Student: What is the target, and where does the binder sit?

Tutor: It is an archaeal protein with a thioredoxin-like fold. The binder lies along an exposed strand edge and reaches the neighbouring helices. All structures and binding effects here are computed, not measured.

Student: The target is: MTIYLEVITSPNCPHSPRAVRLAQNVLKEMHGVAFQEVSMITSQGMQIAQAYGVNATPAIVLNGRISFVGVPAKKVLQKMLDEELKKETEKNSYFF

Our first reference is this 84-residue minibinder: DEDESEVRFRKRRRYARAFSAEDVVARLSFNAEQVGGDEEAVIEAAEARAERLQRISGDDSPLYLRLYEKDGFFNVDVFDAEDQ

A model of the two together, with the target as the first chain:
Amino acid sequence: MTIYLEVITSPNCPHSPRAVRLAQNVLKEMHGVAFQEVSMITSQGMQIAQAYGVNATPAIVLNGRISFVGVPAKKVLQKMLDEELKKETEKNSYFF
Amino acid sequence: DEDESEVRFRKRRRYARAFSAEDVVARLSFNAEQVGGDEEAVIEAAEARAERLQRISGDDSPLYLRLYEKDGFFNVDVFDAEDQ
Repeated sequence: MTIYLEVITSPNCPHSPRAVRLAQNVLKEMHGVAFQEVSMITSQGMQIAQAYGVNATPAIVLNGRISFVGVPAKKVLQKMLDEELKKETEKNSYFF
Repeated sequence: DEDESEVRFRKRRRYARAFSAEDVVARLSFNAEQVGGDEEAVIEAAEARAERLQRISGDDSPLYLRLYEKDGFFNVDVFDAEDQ
């Protein structure tokens, strides 16, 4: 089972690289999480950000929902991911 | 649409200039140690994510994949083939 941590980035945003590095560092320590950067530099990336309702970057998106705007502390991001993994485990167990 | 999927998924060749940073829609990163070096599994996961991105954006333009390993991650750049 894998959840996707999405970081929405934009050009000319100096904090977007920080969010990307944070996500990569967390992935070194966690299983069941994959990382996806979605860049607003392209029209398709902008359409994706718009569909998620992203108005500022960087934005952290879990399961298609904005979970944080900006660069969270590492432990905050880990907690959000742990909670999301827990939800997926409970959902799968419930629907045998 | 098996043939379409195989056409849309290409490893990077000698044409890196054809896909600039402005063409990269998304970049996926997989911890290489956790996937056990299984590049094929990474490509399959990236293909599924690219199709998901097309559904979310409502844009069914072909997306191309470039796999490379850097800093302990398998990375997959997702490109829009219609660069300007």

How does L28F/Q34K change affinity?

Tutor: Binder Leu28 rests against target Gln36, while Gln34 touches target His31 and hydrogen-bonds to the Met30 backbone. Predicted affinity falls, with no reliable placement. Lysine cannot mimic glutamine's amide, though either edit could be responsible.

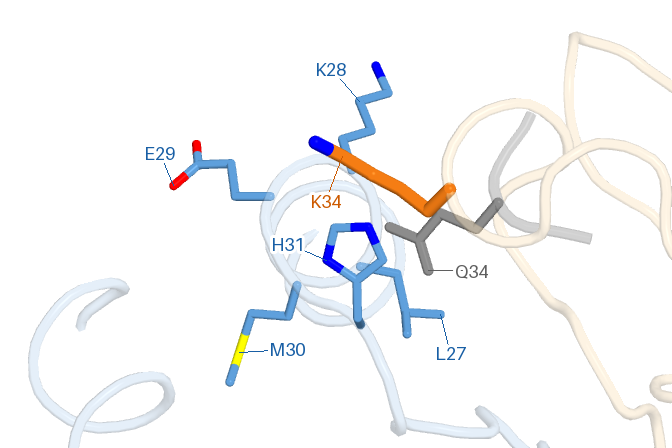
Q34K near target Met30 and His31, with old side chains gray, new ones orange and target residues blue. Throughout, dashed lines are the polar contacts of just the one model drawn; the text goes by what most predictions agree on, which may be fewer bonds.

Student: What would F30V/S57Y do?

Tutor: Phe30 touches target Ala34, and Ser57 hydrogen-bonds to target Gln44. Engagement is predicted to weaken, and the docking becomes uncertain. Tyrosine may be too large for serine's space.

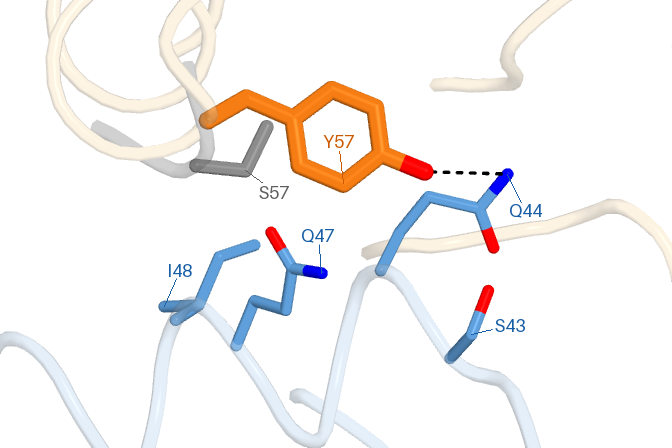
S57Y near target Gln44 and Ile48.

Student: Does binding shift with A21L/I56A?

Tutor: Ala21 grazes target Ile41, and Ile56 leans on target Ile48 and Tyr52. Modelled binding shifts downward, without a dependable pose. Alanine may leave that hydrophobic patch uncovered.

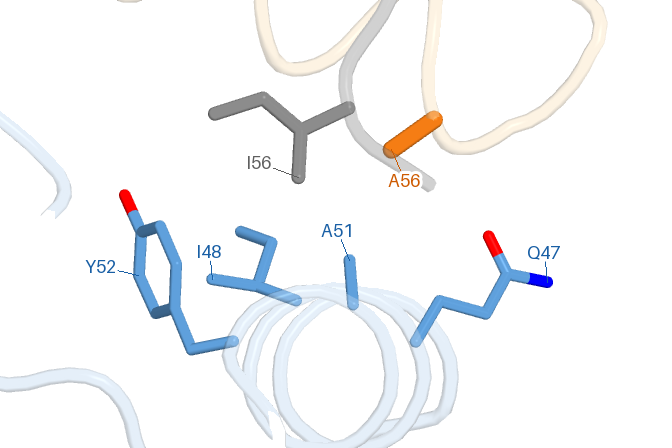
I56A near target Ile48 and Tyr52.

Student: Is V25A/F73Q a help or a liability?

Tutor: Val25 pairs backbones with target Ser39 and touches Thr42 and Gln44. Phe73 covers target Gln24, Leu27 and Lys28. It's a predicted liability, with no clear placement, perhaps because both edits remove nonpolar surface.

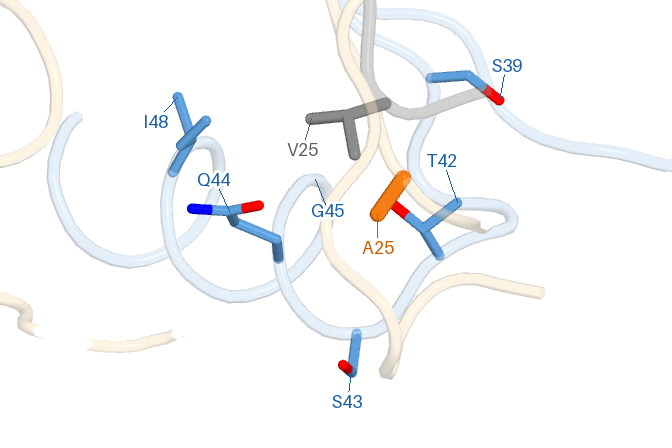
V25A, overlaid on the reference pose, near target Ser39 and Thr42.

Student: Evaluate F30L/A45Q.

Tutor: Phe30 meets target Ala34, and Ala45 skims target Tyr4. Computed affinity decreases, and the pose is unresolved. These modest contacts don't explain why.

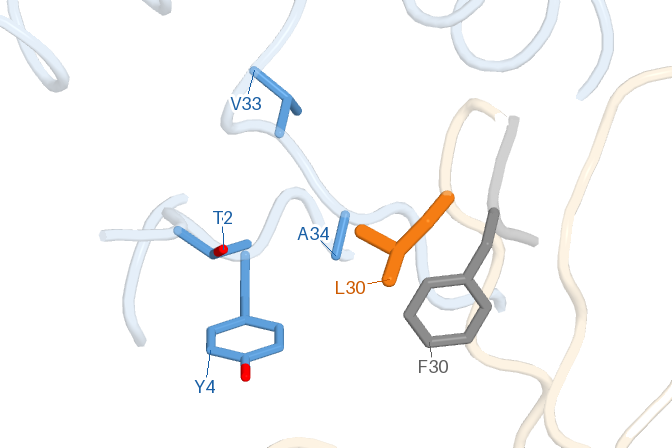
F30L near target Tyr4 and Ala34.

Student: How does R49A/E82D change affinity?

Tutor: Arg49 touches target Tyr4, salt-bridges to Glu6 and hydrogen-bonds to Gln36. Glu82 has no lasting contact. Predicted affinity holds about steady, so the reference stays. Ala49 only brushes Tyr4 and Gln36, Asp82 remains uninvolved, and binder Phe30 leaves target Ala34. Binder Arg52 now meets Tyr4, possibly compensating.

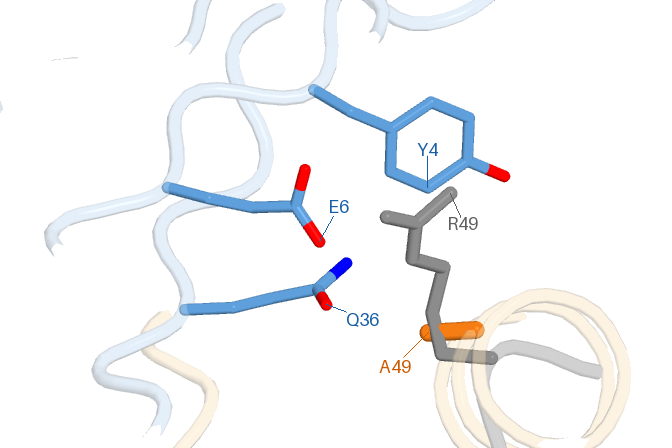
R49A near target Tyr4, Glu6 and Gln36.

Student: What would R27V/L28F do?

Tutor: Arg27 holds target Glu37 by backbone pairing and a salt bridge, and Leu28 touches target Gln36. Expect weaker engagement, with no trustworthy pose. Valine gives up the charge, and phenylalanine may crowd Gln36.

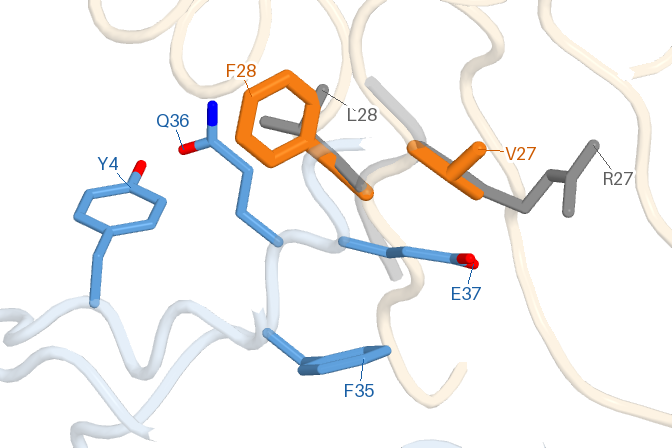
R27V/L28F, overlaid on the reference pose, near target Gln36 and Glu37.

Student: Does binding shift with E22D/Q34S/F73S?

Tutor: Glu22 touches target Ile41, Gln34 bonds to target Met30, and Phe73 covers target Leu27 and its neighbours. Predicted binding shifts downward, and placement is uncertain. All three shorter side chains may fall short of their partners.

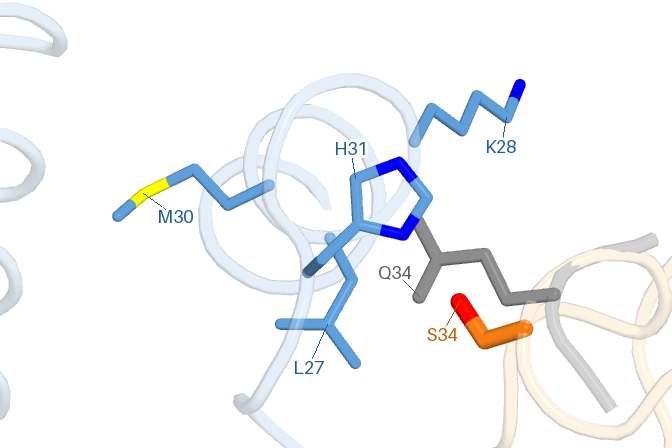
Q34S, overlaid on the reference pose, near target Met30 and His31.

Student: Is A21P/V24E/R49E a help or a liability?

Tutor: Ala21 and Val24 graze the target around Ile41, and Arg49 salt-bridges to target Glu6. It's a modelled liability, with no settled pose. Since the variant with Ala49 holds steady, repulsion from Glu6 is more plausible than the lost bridge, though the other edits may contribute.

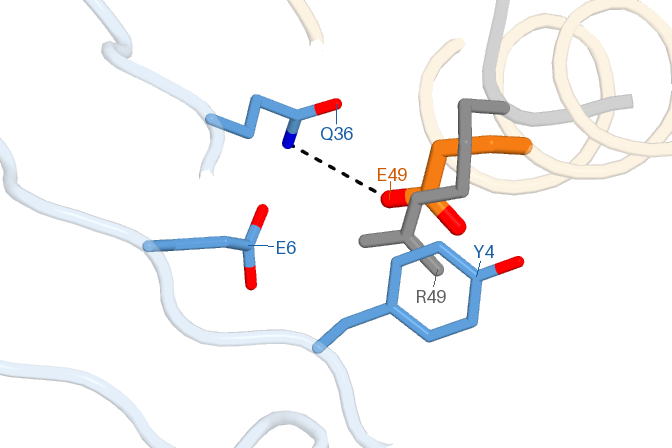
R49E near target Tyr4, Glu6 and Gln36.

Student: Evaluate E22L/Q34R.

Tutor: Glu22 lies against target Ile41, and Gln34 against target Met30 and His31. Computed affinity decreases, without reliable docking. Arginine may fit poorly where the smaller, neutral amide sits.

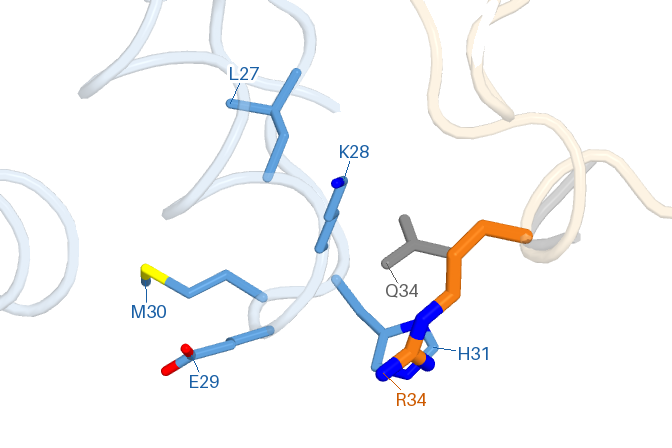
Q34R, overlaid on the reference pose, near target Met30 and His31.

Student: How does S29V/Q34K/R49I change affinity?

Tutor: Ser29 pairs backbones with target Phe35, Gln34 bonds to target Met30, and Arg49 reaches target Tyr4, Glu6 and Gln36. Predicted affinity falls, leaving the pose undetermined. Replacing Gln34 again accompanies a drop, suggesting its amide matters, but it never changes alone.

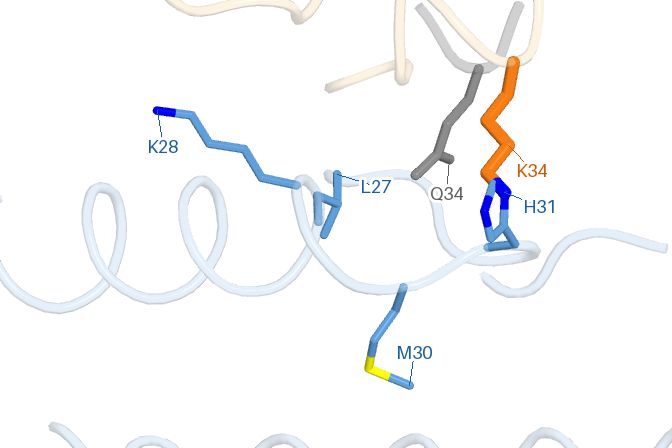
Q34K, overlaid on the reference pose, near target Met30 and His31.

Student: What would L28Q/S61V do?

Tutor: Leu28 touches target Gln36, while Ser61 has no lasting contact. Predicted engagement is much stronger, and this becomes the reference. Gln28 keeps the packing and adds a hydrogen bond to Gln36, which probably suits that polar partner. Val61 makes no steady contact but could act indirectly.

Binder Ser29 gains a hydrogen bond to target Gln24, and Arg49 trades target Tyr4 for Ala34 and the Phe35 backbone. Binder Phe30 loses Ala34, and Asn31 loses its bond to target Leu27.

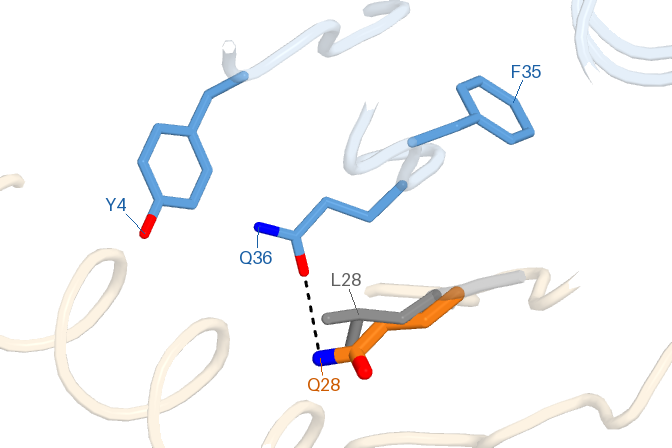
L28Q near target Phe35 and Gln36.

Student: Does binding shift with V24F/S57A/D59S?

Tutor: Val24 skims target Ser39, Ile41 and Thr42. Ser57 hydrogen-bonds to target Gln44 and touches Ile48, and Asp59 meets Gln44. Modelled binding shifts upward, so all three carry forward.

Phe24 lies against target Glu37 and Ser39, Ala57 meets Gln44 and Ile48, and Ser59 only brushes Gln44. The ring's broader surface may outweigh the lost hydrogen bond, though no edit is isolated. Binder Glu22 and Ala26 lose their packing with target Ile41 and Val38, respectively.

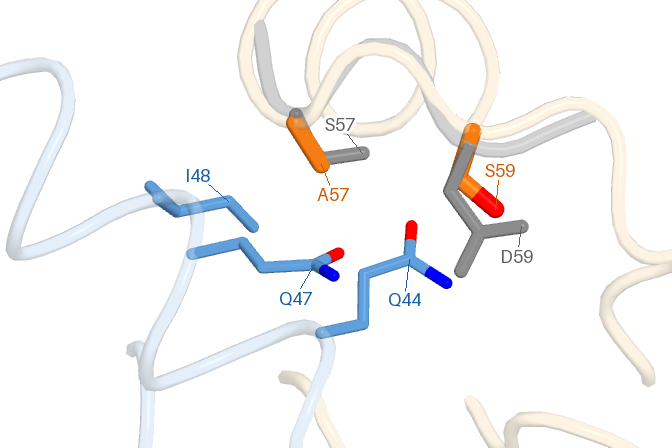
S57A/D59S near target Gln44 and Ile48.

Student: Is A26P/D83S a help or a liability?

Tutor: Ala26 grazes target Gln36, Glu37 and Val38, while Asp83 hydrogen-bonds to target Ser43. It's a large predicted liability, with no credible pose. Proline lacks a backbone NH and may distort the pairing strand. Losing aspartate's bonds could also matter.

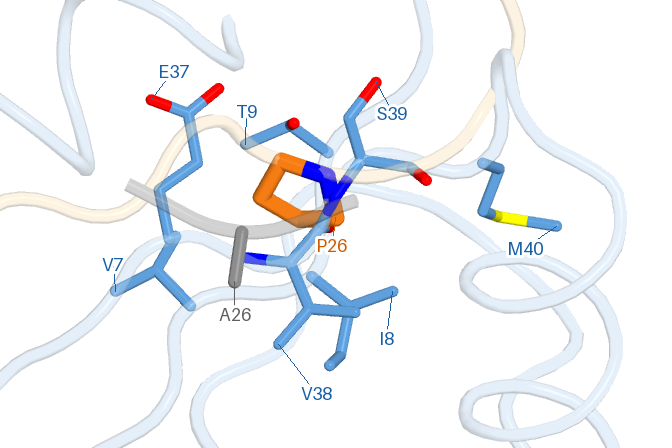
A26P, overlaid on the reference pose, near target Glu37 and Val38.

Student: Evaluate E6M/N31P.

Tutor: Binder Glu6 has no lasting contact, and Asn31 skims target Leu27 and Lys28. Computed affinity increases, giving a new reference. Pro31 nestles against Leu27, while Met6 stays uninvolved. Binder Ala26 regains target Val38, and Phe73 leaves Leu27. Beyond the paired stretch, proline's nonpolar ring plausibly suits leucine, though Met6 may contribute.

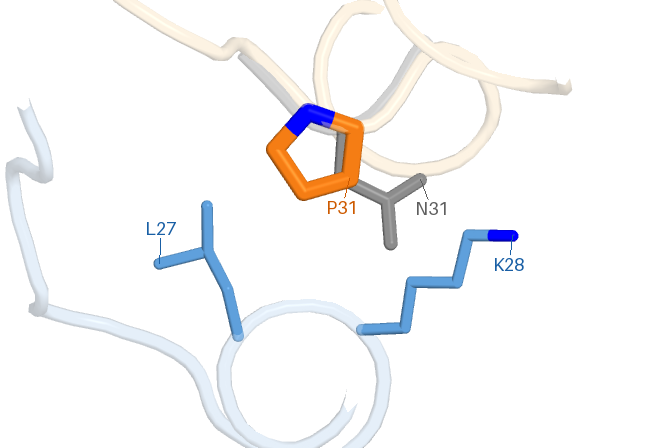
N31P near target Leu27 and Lys28.

Student: How does D23E/R52P change affinity?

Tutor: Asp23 grazes target Thr42. Arg52 now touches target Tyr4 and salt-bridges to Glu6. Predicted affinity falls sharply. Glu23 only brushes Ile41 and Thr42, and Pro52 has no steady contact. Binder Ala57 gains packing with target Gln44, but Ser29 loses its backbone pairing with target Phe35. Proline probably disturbs the binder's helix as well as removing the bridge.

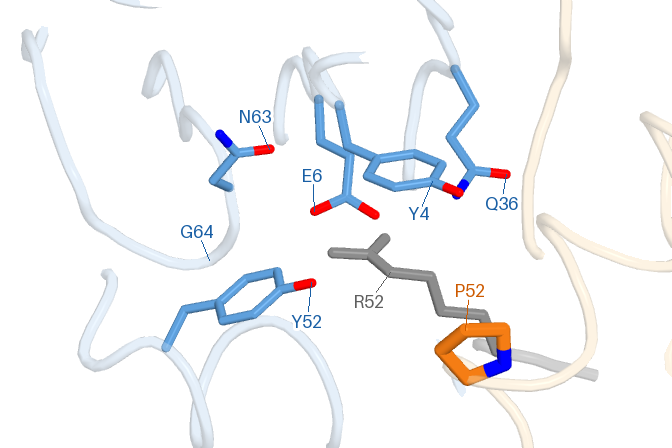
R52P near target Tyr4 and Glu6.

Student: What would V25Q/F73Q do?

Tutor: Val25 pairs with target Ser39 and touches Thr42, while Phe73 rests on target Gln24 and Lys28. Expect much weaker engagement, with no dependable placement. Valine favors strands and phenylalanine offers a broad face, so glutamine may serve poorly at either position.

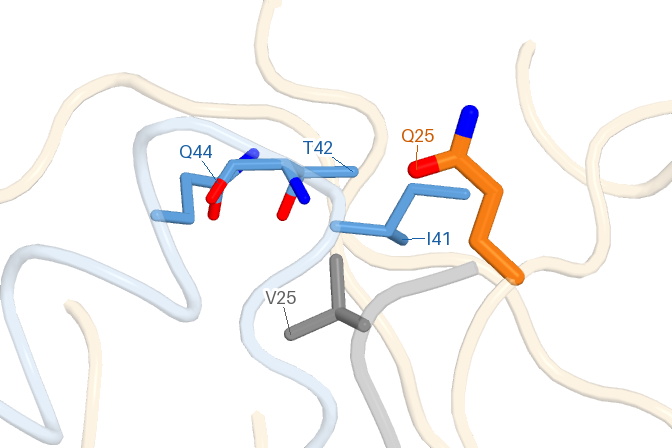
V25Q, overlaid on the reference pose, near target Thr42 and Gln44.

Student: Which design is best overall?

Tutor: The one carrying E6M/V24F/L28Q/N31P/S57A/D59S/S61V, predicted to bind far better than the start, with a confidently modelled interface: DEDESMVRFRKRRRYARAFSAEDFVARQSFPAEQVGGDEEAVIEAAEARAERLQRIAGSDVPLYLRLYEKDGFFNVDVFDAEDQ

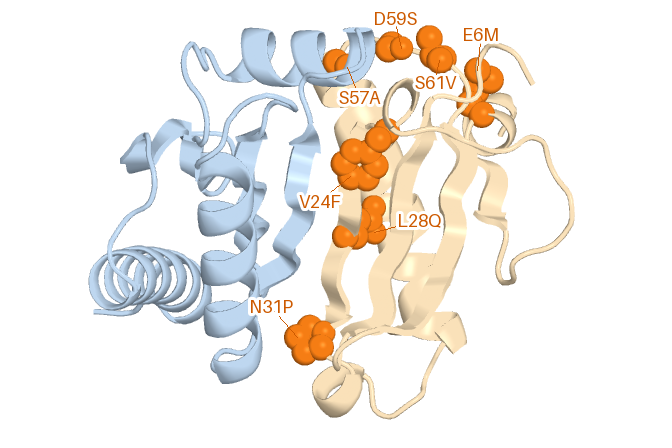
The final complex, with the target pale blue, the binder pale orange and changed side chains as orange spheres.

Student: What does this target want from a binder?

Tutor: The predictions favor an intact strand, with binder Val25, Arg27 and Ser29 pairing backbones with target Ser39, Glu37 and Phe35. Around it, they favor amides at binder positions 28 and 34, for target Gln36 and the backbone around Met30, and a positive charge, here Arg52, for target Glu6.

They also favor nonpolar packing: aromatic rings at binder positions 24 and 73, proline at 31 against target Leu27, and Leu53, Ile56 and a small Ala57 over target Ile48.

They argue against proline within the paired strand or contacting helix, bulk at binder position 57, negative charge facing target Glu6, and small or polar replacements for binder Val25, Ile56 and Phe73. Because edits always come in groups, each single-position preference remains an inference.